# Designing a nanobody against a YacC family pilotin-like protein

The target is a YacC family pilotin-like protein from Enterobacterales.

Target sequence: MKKFLQLMCLSTLLTWSASSLALTESEAEDMADLTAVFVFLKNDCGYQNLPNGQIRRALVFFAQQNQWDLSNYETYNMKALGEDSYRDLSGIAIPTAKKCKALARDSLSLLAYVK

Starting nanobody, numbered sequentially along the chain: EVQLLESGGGLVQPGGSLRLSCAASGRDSFNFATGWFRQAPGKGREFVATINLISGRTYYGDSVKGRFTISRDNSKNTAYLQMNSLRAEDTAVYYCAAARMPIGGGGAPEFYDYWGQGTQVTVSS

A model of the two together, with the target as the first chain:
């Protein structure tokens, strides 16, 4: 009886490899990238008055719309990922004004879906 | 109003190489990601590769890992797909695509906002 139950549990572990039930590394990296875009807009593009609470809700809304499972979000070092993404964005050899215009066009509209 | 134009397709023998280019033009052509998809006759559109403009991270479809390399030249607003060790099953129309928002590793075509017209790659002996 107990060995049969262990075999059934082992069978369910084999199906677990489908692993669409938690935030993947690439999804976590994309969340960090989007966070870094908003930080860049606030720090480098003149949008310093964007409310941090609204930005956080927009990030959650974006993940939910893509059906990303945030249950393991805290297992990632999102601060370090976000700082890496911000540094990389700042270092791209494109004029800051051009970055600001394109990123504001595409990312600020996400705030309209949340309060 | 981003316009994408692919180039570099053609006929190549198995084991050969090609380099595809995707030139972005139009107002505000800086995007979050640029990717490549392909469609063989009678099949759905398959994810090939994507490059994240923000972080420089790259992602590849399983069928092309180790053979294809995506890159970007920001000064030319152009993405490249270097295709090495080509096989007959790589024969397809290759489309470049651009996304204005993060898309979780680039695999789902419905999340790309702009598409090129496609360039034919034919691998035949």
């Amino acid at each position: 009886m107990k060995k049969f139950l262990q075999l059934m549990c082992l069978s369910t572990l084999l199906t677990w490899s489908a692993s669409s039930l938690a935030l993947t590394e690439s999804e976590a990296e994309d969340m960090a990238d989007l966070t870094a875009v908003f930080v860049f807009l606030k720090n480098d593009c003149g949008y310093q008055n964007l409310p941090n609470g609204q930005i956080r809700r927009a990030l959650v809304f974006f993940a939910q719309q893509n059906q990303w499972d945030l249950s393991n979000y805290e297992t990632y070092n999102m601060k370090a990922l976000g700082e890496d993404s911000y540094r990389d964005l700042s270092g791209i050899a494109i004029p800051t004004a051009k970055k600001c215009k394109a990123l504001a066009r595409d990312s600020l509209s996400l705030l309209a879906y949340v309060k | 109003e981003v316009q994408l134009l692919e180039s570099g397709g053609g006929l190549v023998q198995p084991g050969g190489s090609l380099r595809l280019s995707c030139a972005a033009s139009g107002r505000d052509s800086f995007n979050f990601a640029t990717g490549w998809f392909r469609q063989a006759p009678g099949k759905g559109r398959e994810f090939v590769a994507t490059i994240n403009l923000i972080s420089g991270r790259t992602y590849y479809g399983d069928s092309v890992k180790g053979r294809f390399t995506i890159s970007r030249d920001n000064s030319k607003n152009t993405a490249y797909l270097q295709m090495n060790s080509l096989r007959a099953e790589d024969t397809a129309v290759y489309y470049c695509a651009a996304a204005r928002m993060p898309i979780g590793g680039g695999g789902a075509p419905e999340f790309y906002d702009y598409w090129g017209q496609g360039t034919q790659v034919t691998v035949s002996s």

All structures and outcomes here are computed predictions about the interface, not measurements.

## The CDR1 and CDR3 loops

Problem: D28T changes binder Asp28 in CDR1. The starting design, our baseline, has no reliable pose and so no known contacts. Is the variant better, worse or a tie?

Solution: Worse, by prediction. Its placement is also uncertain, so contacts cannot say why.

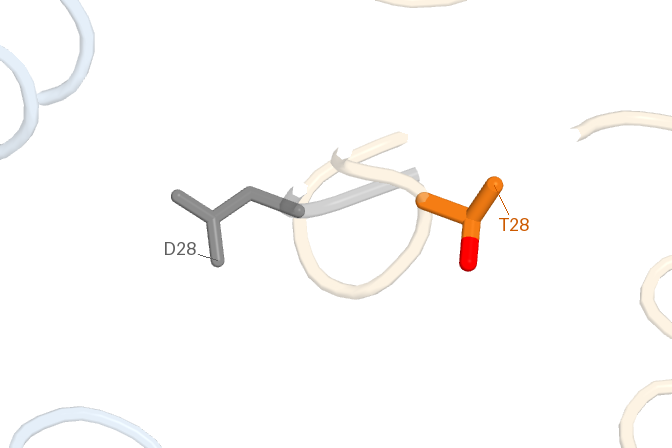
D28T, with no target residue near enough to draw; close-ups show old side chains gray, new ones orange and target residues blue. Only one of the repeated predictions is pictured each time, with dashes for its possible hydrogen bonds; the description keeps to bonds found in a majority of the models.

Problem: Would swapping the baseline for a CDR3 variant with R100G, P102L and G105S improve predicted binding?

Solution: No, it is a setback. No dependable pose emerges, and no single change can be blamed.

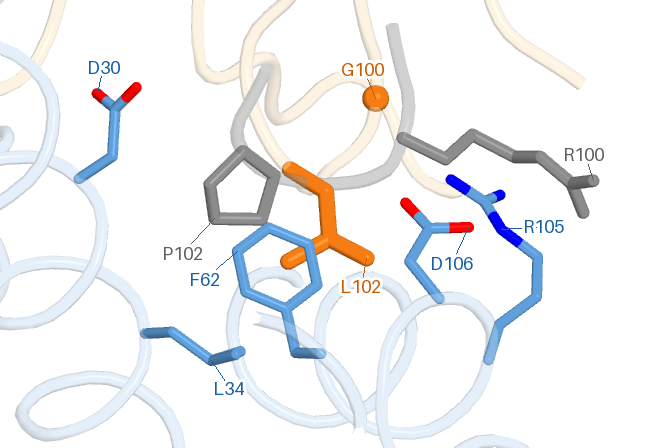
R100G and P102L with target Asp30, Leu34, Phe62, Arg105 and Asp106.

Problem: How does P102S alone look for binding?

Solution: Poor; predicted binding deteriorates. Serine may loosen a loop that proline stiffens, but there is no trustworthy pose to check.

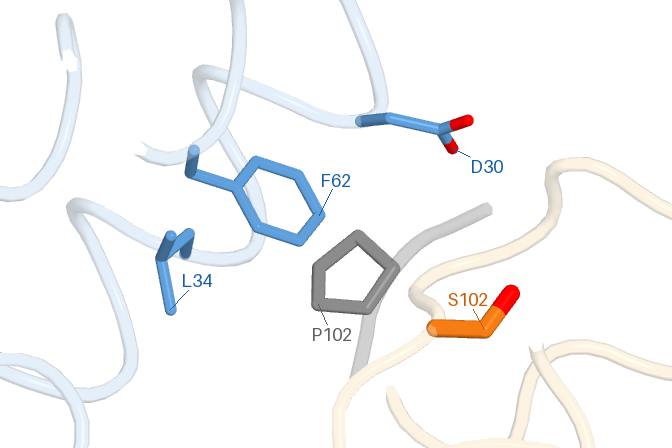
P102S with target Asp30, Leu34 and Phe62.

## CDR2 and the start of CDR3

Problem: L53W enlarges CDR2's Leu53, whose contacts are unknown. Better, worse or a tie?

Solution: Better, by prediction, and it becomes the baseline. The nanobody now settles into a pose, with Trp53 grazing target Ile92. So light a contact hardly explains the gain.

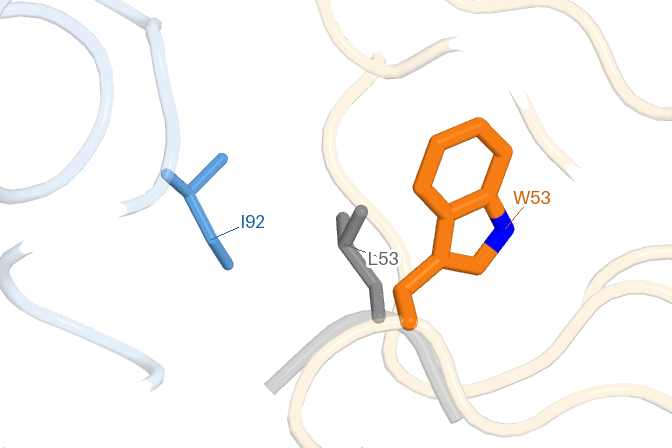
L53W with target Ile92.

Problem: Binder Arg100 rests against target Asp106 and forms a salt bridge with it. Would R100N improve the baseline?

Solution: No, a large predicted setback. The pose becomes unreliable, probably because asparagine lacks arginine's reach and positive charge.

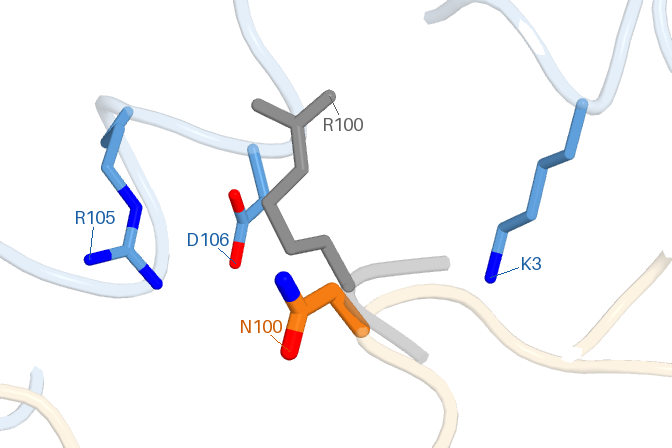
R100N with target Lys3, Arg105 and Asp106.

Problem: In CDR2, Asn52 hydrogen-bonds to target Asp33, Ile54 packs against target Asp33 and Leu89, and Arg57 makes a salt bridge with target Glu29. How do N52W, I54R and R57K look together?

Solution: Very poor; predicted binding falls sharply and no clear pose survives. Three contacting residues change at once, so their effects cannot be separated.

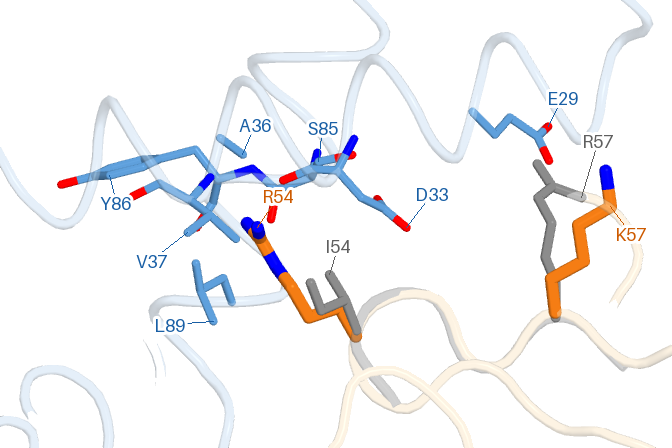
I54R and R57K, overlaid on the earlier pose, with target residues including Glu29, Asp33 and Leu89.

Problem: Binder Met101 lies against target Leu34, Phe62 and Asp106. Is M101R better, worse or a tie?

Solution: Better in the model, so it is carried forward. Arg101 hydrogen-bonds to target Ser109 and the backbone of Asp106, and packs against Leu110. Arginine probably suits this site by keeping a long nonpolar stem while adding hydrogen-bond donors.

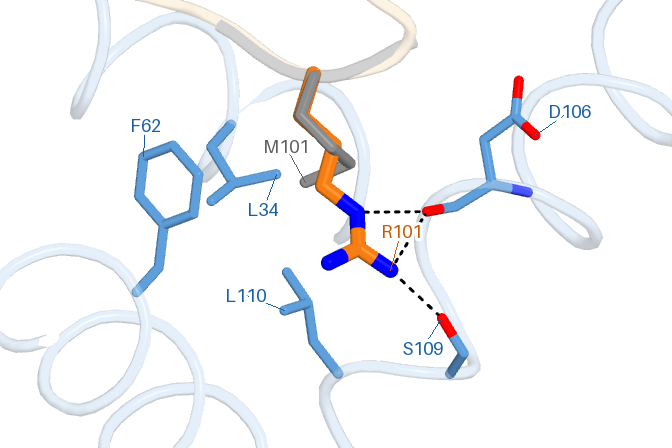
M101R with target Leu34, Phe62, Asp106, Ser109 and Leu110.

## Across the three loops

Problem: Asn31 in CDR1 makes no lasting target contact. Would N31Y improve the baseline?

Solution: No, it is predicted to be a lateral move and is not kept. Tyr31 only brushes target Arg105. Meanwhile, binder Phe30 loses target Ile92, and binder Arg27 approaches the like-charged target Lys101.

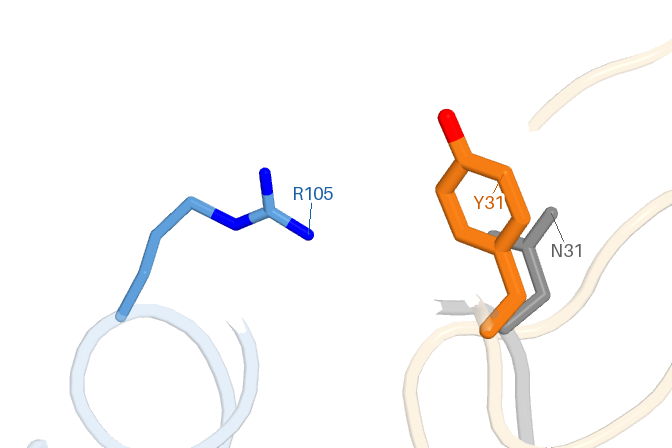
N31Y with target Arg105.

Problem: Binder Asn52 bonds to target Asp33, while binder Tyr59 touches Ser26 and hydrogen-bonds to Glu29. Binder Pro102 sits against target Asp30, Leu34 and Phe62. How do N52Y, Y59L and P102R look?

Solution: Very poor; predicted binding drops steeply, leaving no reliable pose. Leucine cannot make tyrosine's hydrogen bond, and arginine may fit badly in proline's largely nonpolar site, but neither effect is isolated.

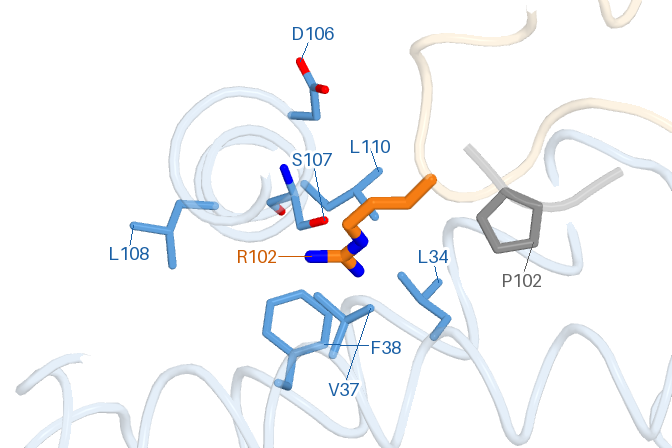
P102R, overlaid on the earlier pose, with target residues including Leu34, Val37 and Phe38.

Problem: Gly106 in CDR3 has no steady partner on the target. Is G106Y better, worse or a tie?

Solution: Worse, by prediction. Tyr106 hydrogen-bonds to target Asp30, but the pose shifts. Binder Arg100, Arg101 and Pro102 lose contacts with target Asp106, Ser109 and Asp30, respectively, which probably outweighs the new bond.

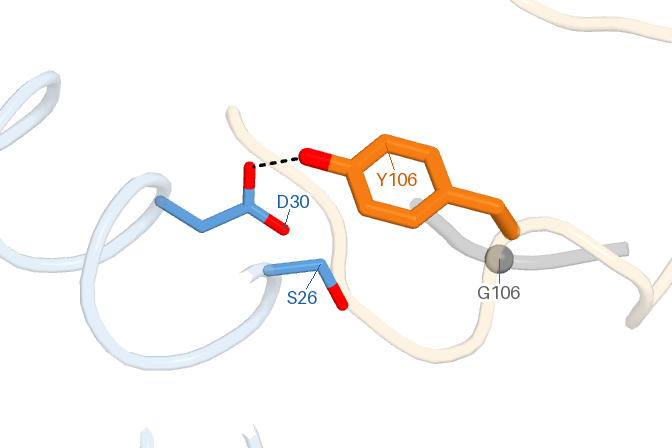
G106Y with target Ser26 and Asp30.

Problem: The backbone of binder Ile103 hydrogen-bonds to target Asp30. Would I103P improve the baseline?

Solution: No, it is a large predicted setback, and the pose turns uncertain. Proline has no backbone NH to donate, which may matter while the baseline relies on that bond.

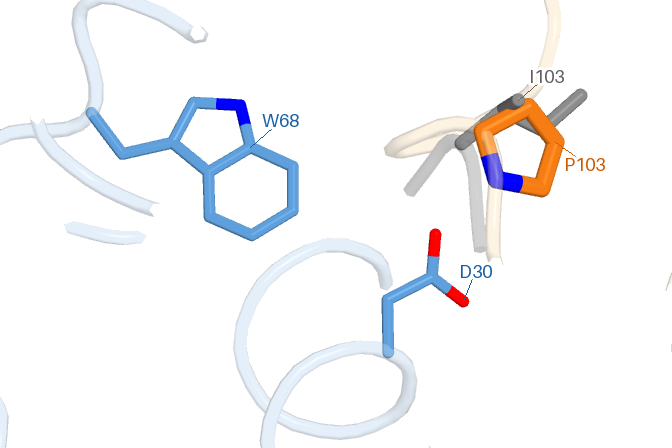
I103P with target Asp30 and Trp68.

Problem: Binder Asn31 has no steady contact, Asn52 bonds to target Asp33, and Ile103's backbone bonds to target Asp30. How do N31Y, N52R and I103P look together?

Solution: Promising; predicted binding improves, and all three enter the baseline. Arg52 forms a salt bridge with target Asp30, Pro103 skims target Asp30 and Trp68, and Tyr31 has no steady partner. Binder Phe30, Phe32 and Ser55 gain target Ala102, Asp30 and Asp33, respectively, although binder Gly104 loses its bond to Ser26. Arg52 may compensate for the backbone bond that proline removes, but N52R is never tested alone.

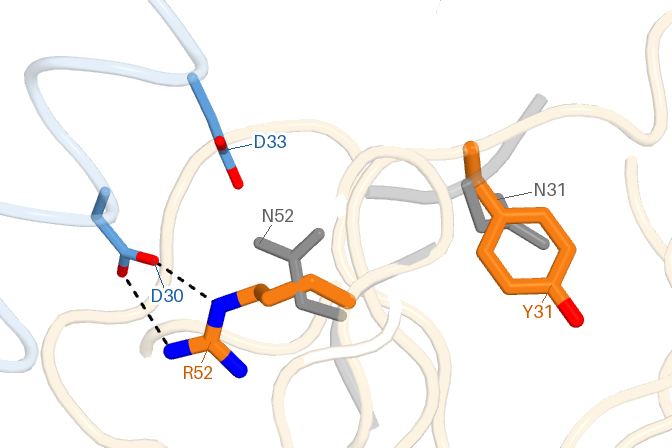
N52R and N31Y with target Asp30 and Asp33.

## CDR1 and the middle of CDR3

Problem: Ser29 in CDR1 makes no steady target contact. Is S29I better, worse or a tie?

Solution: Far worse in the model. Ile29 finds no partner either, but the pose moves. Binder Arg52 gains a salt bridge with target Asp33, while binder Asp28 loses its backbone bond to Arg105 and binder Phe32 leaves Asp30 and Asp33. The branched side chain may reshape CDR1.

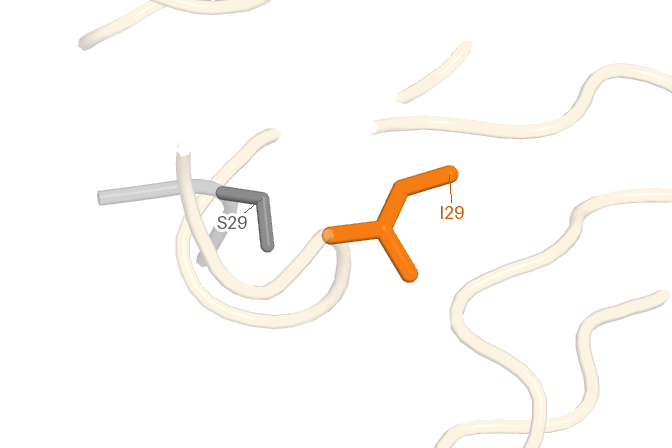
S29I, with no target residue near enough to draw.

Problem: Binder Ser29, Gly106 and Gly107 all lack steady contacts. Would S29I, G106Y and G107A together improve the baseline?

Solution: No, a large predicted setback. Of the three, only Tyr106 reaches the target, at Ser26. Binder Arg27 and Arg52 gain salt bridges, but the same Asp28 and Phe32 contacts vanish as with S29I alone, suggesting a shared cause.

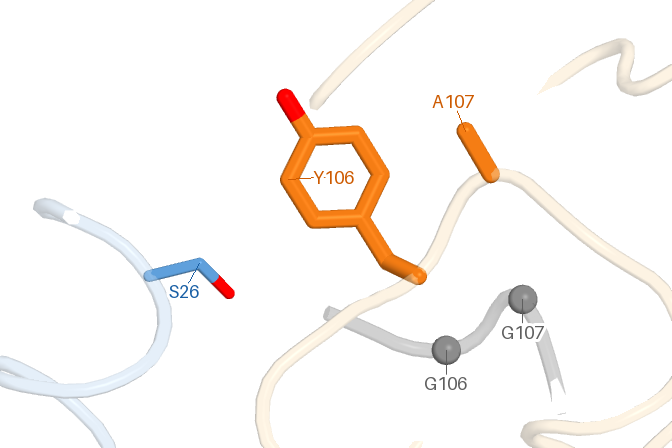
G106Y and G107A with target Ser26.

Problem: Binder Pro102 nestles against target Asp30, Leu34 and Phe62. How does P102I look?

Solution: Very poor; predicted binding deteriorates greatly. Ile102 holds no steady contact, and binder Arg101 loses target Phe62. Binder Asp28 and Phe32 lose contacts too. Since isoleucine is also nonpolar, proline's compact ring and constrained backbone probably matter more than greasiness.

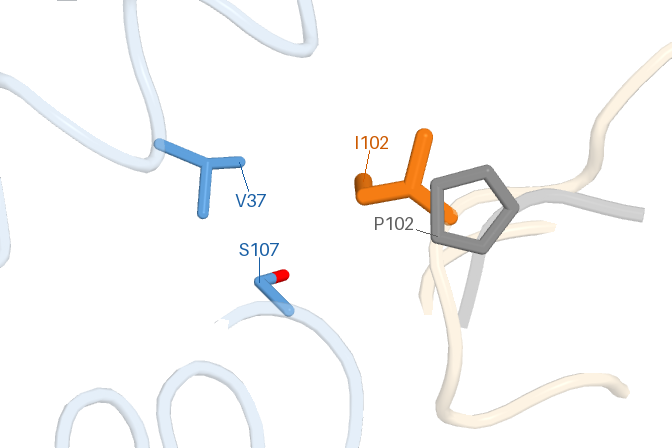
P102I with target Val37 and Ser107.

Problem: Thr34 in CDR1, like binder Gly106 and Gly107, has no steady contact. Are T34M, G106Y and G107A together better, worse or a tie?

Solution: Worse, by prediction. Tyr106 again meets target Ser26, while Met34 and Ala107 find no partner. Binder Arg52 gains a salt bridge with target Glu29, but binder Phe30 loses target Ile94 and Ala102. That lost nonpolar packing may be the cost, though no single change is isolated.

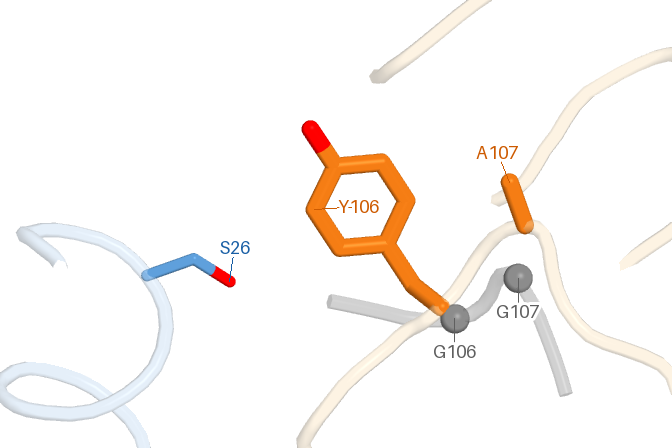
G106Y and G107A with target Ser26.

## The edges of the interface

Problem: Binder Arg100 forms a salt bridge with target Asp106 but lies near the positive Arg105. Binder Pro103 skims target Asp30 and Trp68, and binder Phe111 touches Asn66. Would R100L, P103A and F111W improve the baseline?

Solution: No, a predicted setback. Leu100 still touches target Asp106, Ala103 grazes Asp30, and Trp111 stays against Asn66. Losing the salt bridge may outweigh relieving the repulsion, consistent with R100N, but the other changes could contribute.

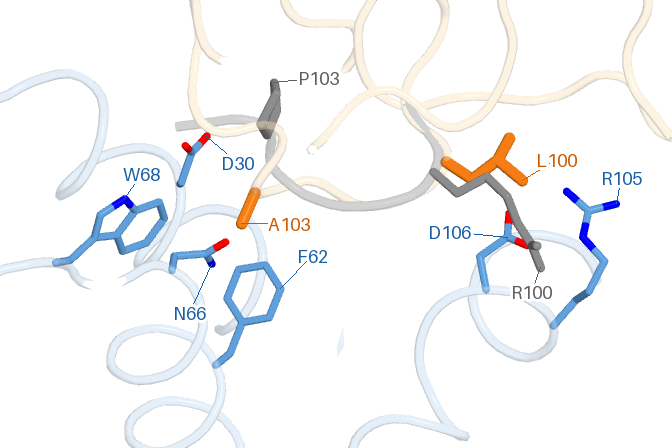
R100L and P103A with target residues including Asp30, Trp68, Arg105 and Asp106.

Problem: Binder Trp53 only grazes target Ile92. How does W53F look?

Solution: Unremarkable; predicted binding is about the same, so Trp53 stays. Phe53 packs against target Ile92 and Ile94, but binder Asp28, Ser55 and framework Asn74 each lose a contact. The gains and losses appear to cancel.

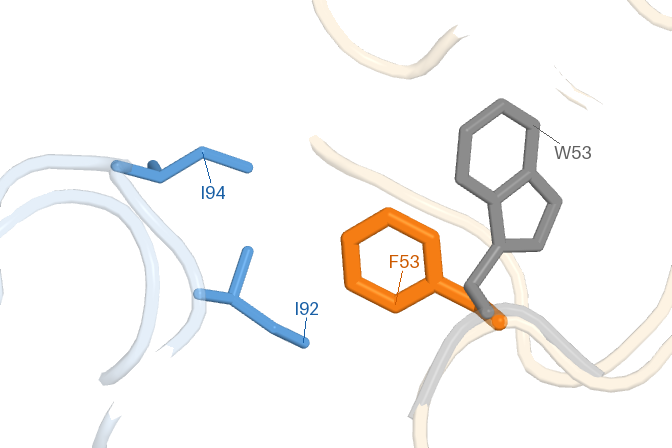
W53F with target Ile92 and Ile94.

Problem: Phe111 in CDR3 leans on target Asn66. Is F111K better, worse or a tie?

Solution: Better, by prediction, and it is kept. Lys111 hydrogen-bonds to target Asn66, whose polar amide probably prefers a donor to a phenyl ring. Binder Phe30 also gains target Lys99, and binder Ile54 forms a backbone bond with Leu89, although binder Phe32 loses Asp30.

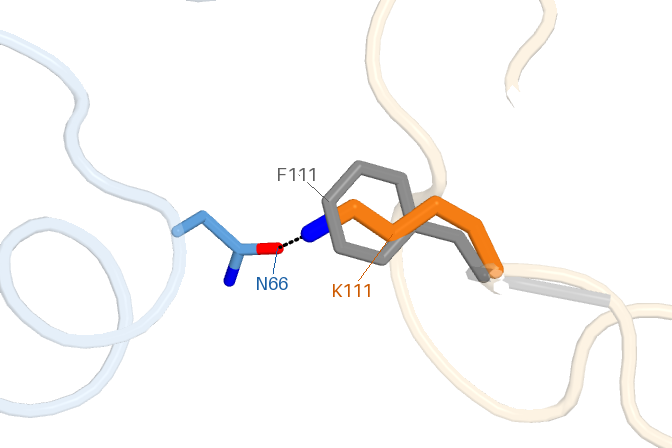
F111K with target Asn66.

## What the target wants

The best design carries N31Y, N52R, L53W, M101R, I103P and F111K. It has a confident modelled interface and is predicted to bind far better than the start.

Final sequence: EVQLLESGGGLVQPGGSLRLSCAASGRDSFYFATGWFRQAPGKGREFVATIRWISGRTYYGDSVKGRFTISRDNSKNTAYLQMNSLRAEDTAVYYCAAARRPPGGGGAPEKYDYWGQGTQVTVSS

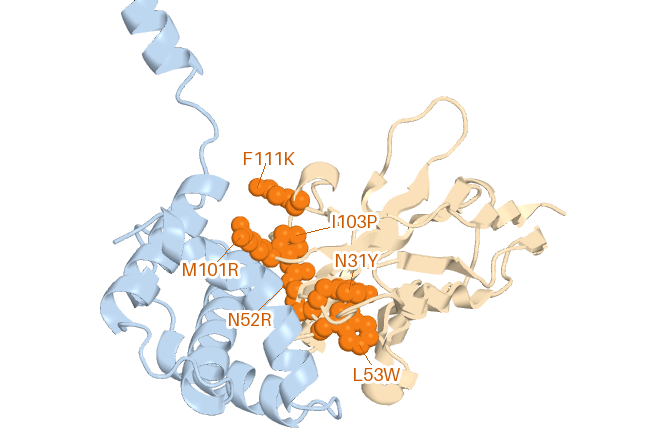
The final complex, with the target pale blue, the binder pale orange and changed side chains as orange spheres.

The predictions favor positive and hydrogen-bonding side chains facing the target's acidic helix. Binder Arg52 pairs with target Asp30, Arg57 and Ser55 with Asp33, and Tyr59 with Glu29. Nonpolar residues cover the patch around target Leu89, where binder Phe30 and Ile54 both pack, though neither is tested alone. At binder position 53, either tryptophan or phenylalanine serves.

In CDR3, the predictions favor Arg100 beside target Asp106, Arg101 reaching Ser109, Pro102 against Leu34 and Phe62, and Lys111 bonding to Asn66.

They argue against replacing binder Arg100 or Pro102, and against isoleucine at 29 or tyrosine at 106, where the original residues make no steady contact yet the changes disturb the pose. Proline at 103 is favored only in company, here with Arg52 and Tyr31.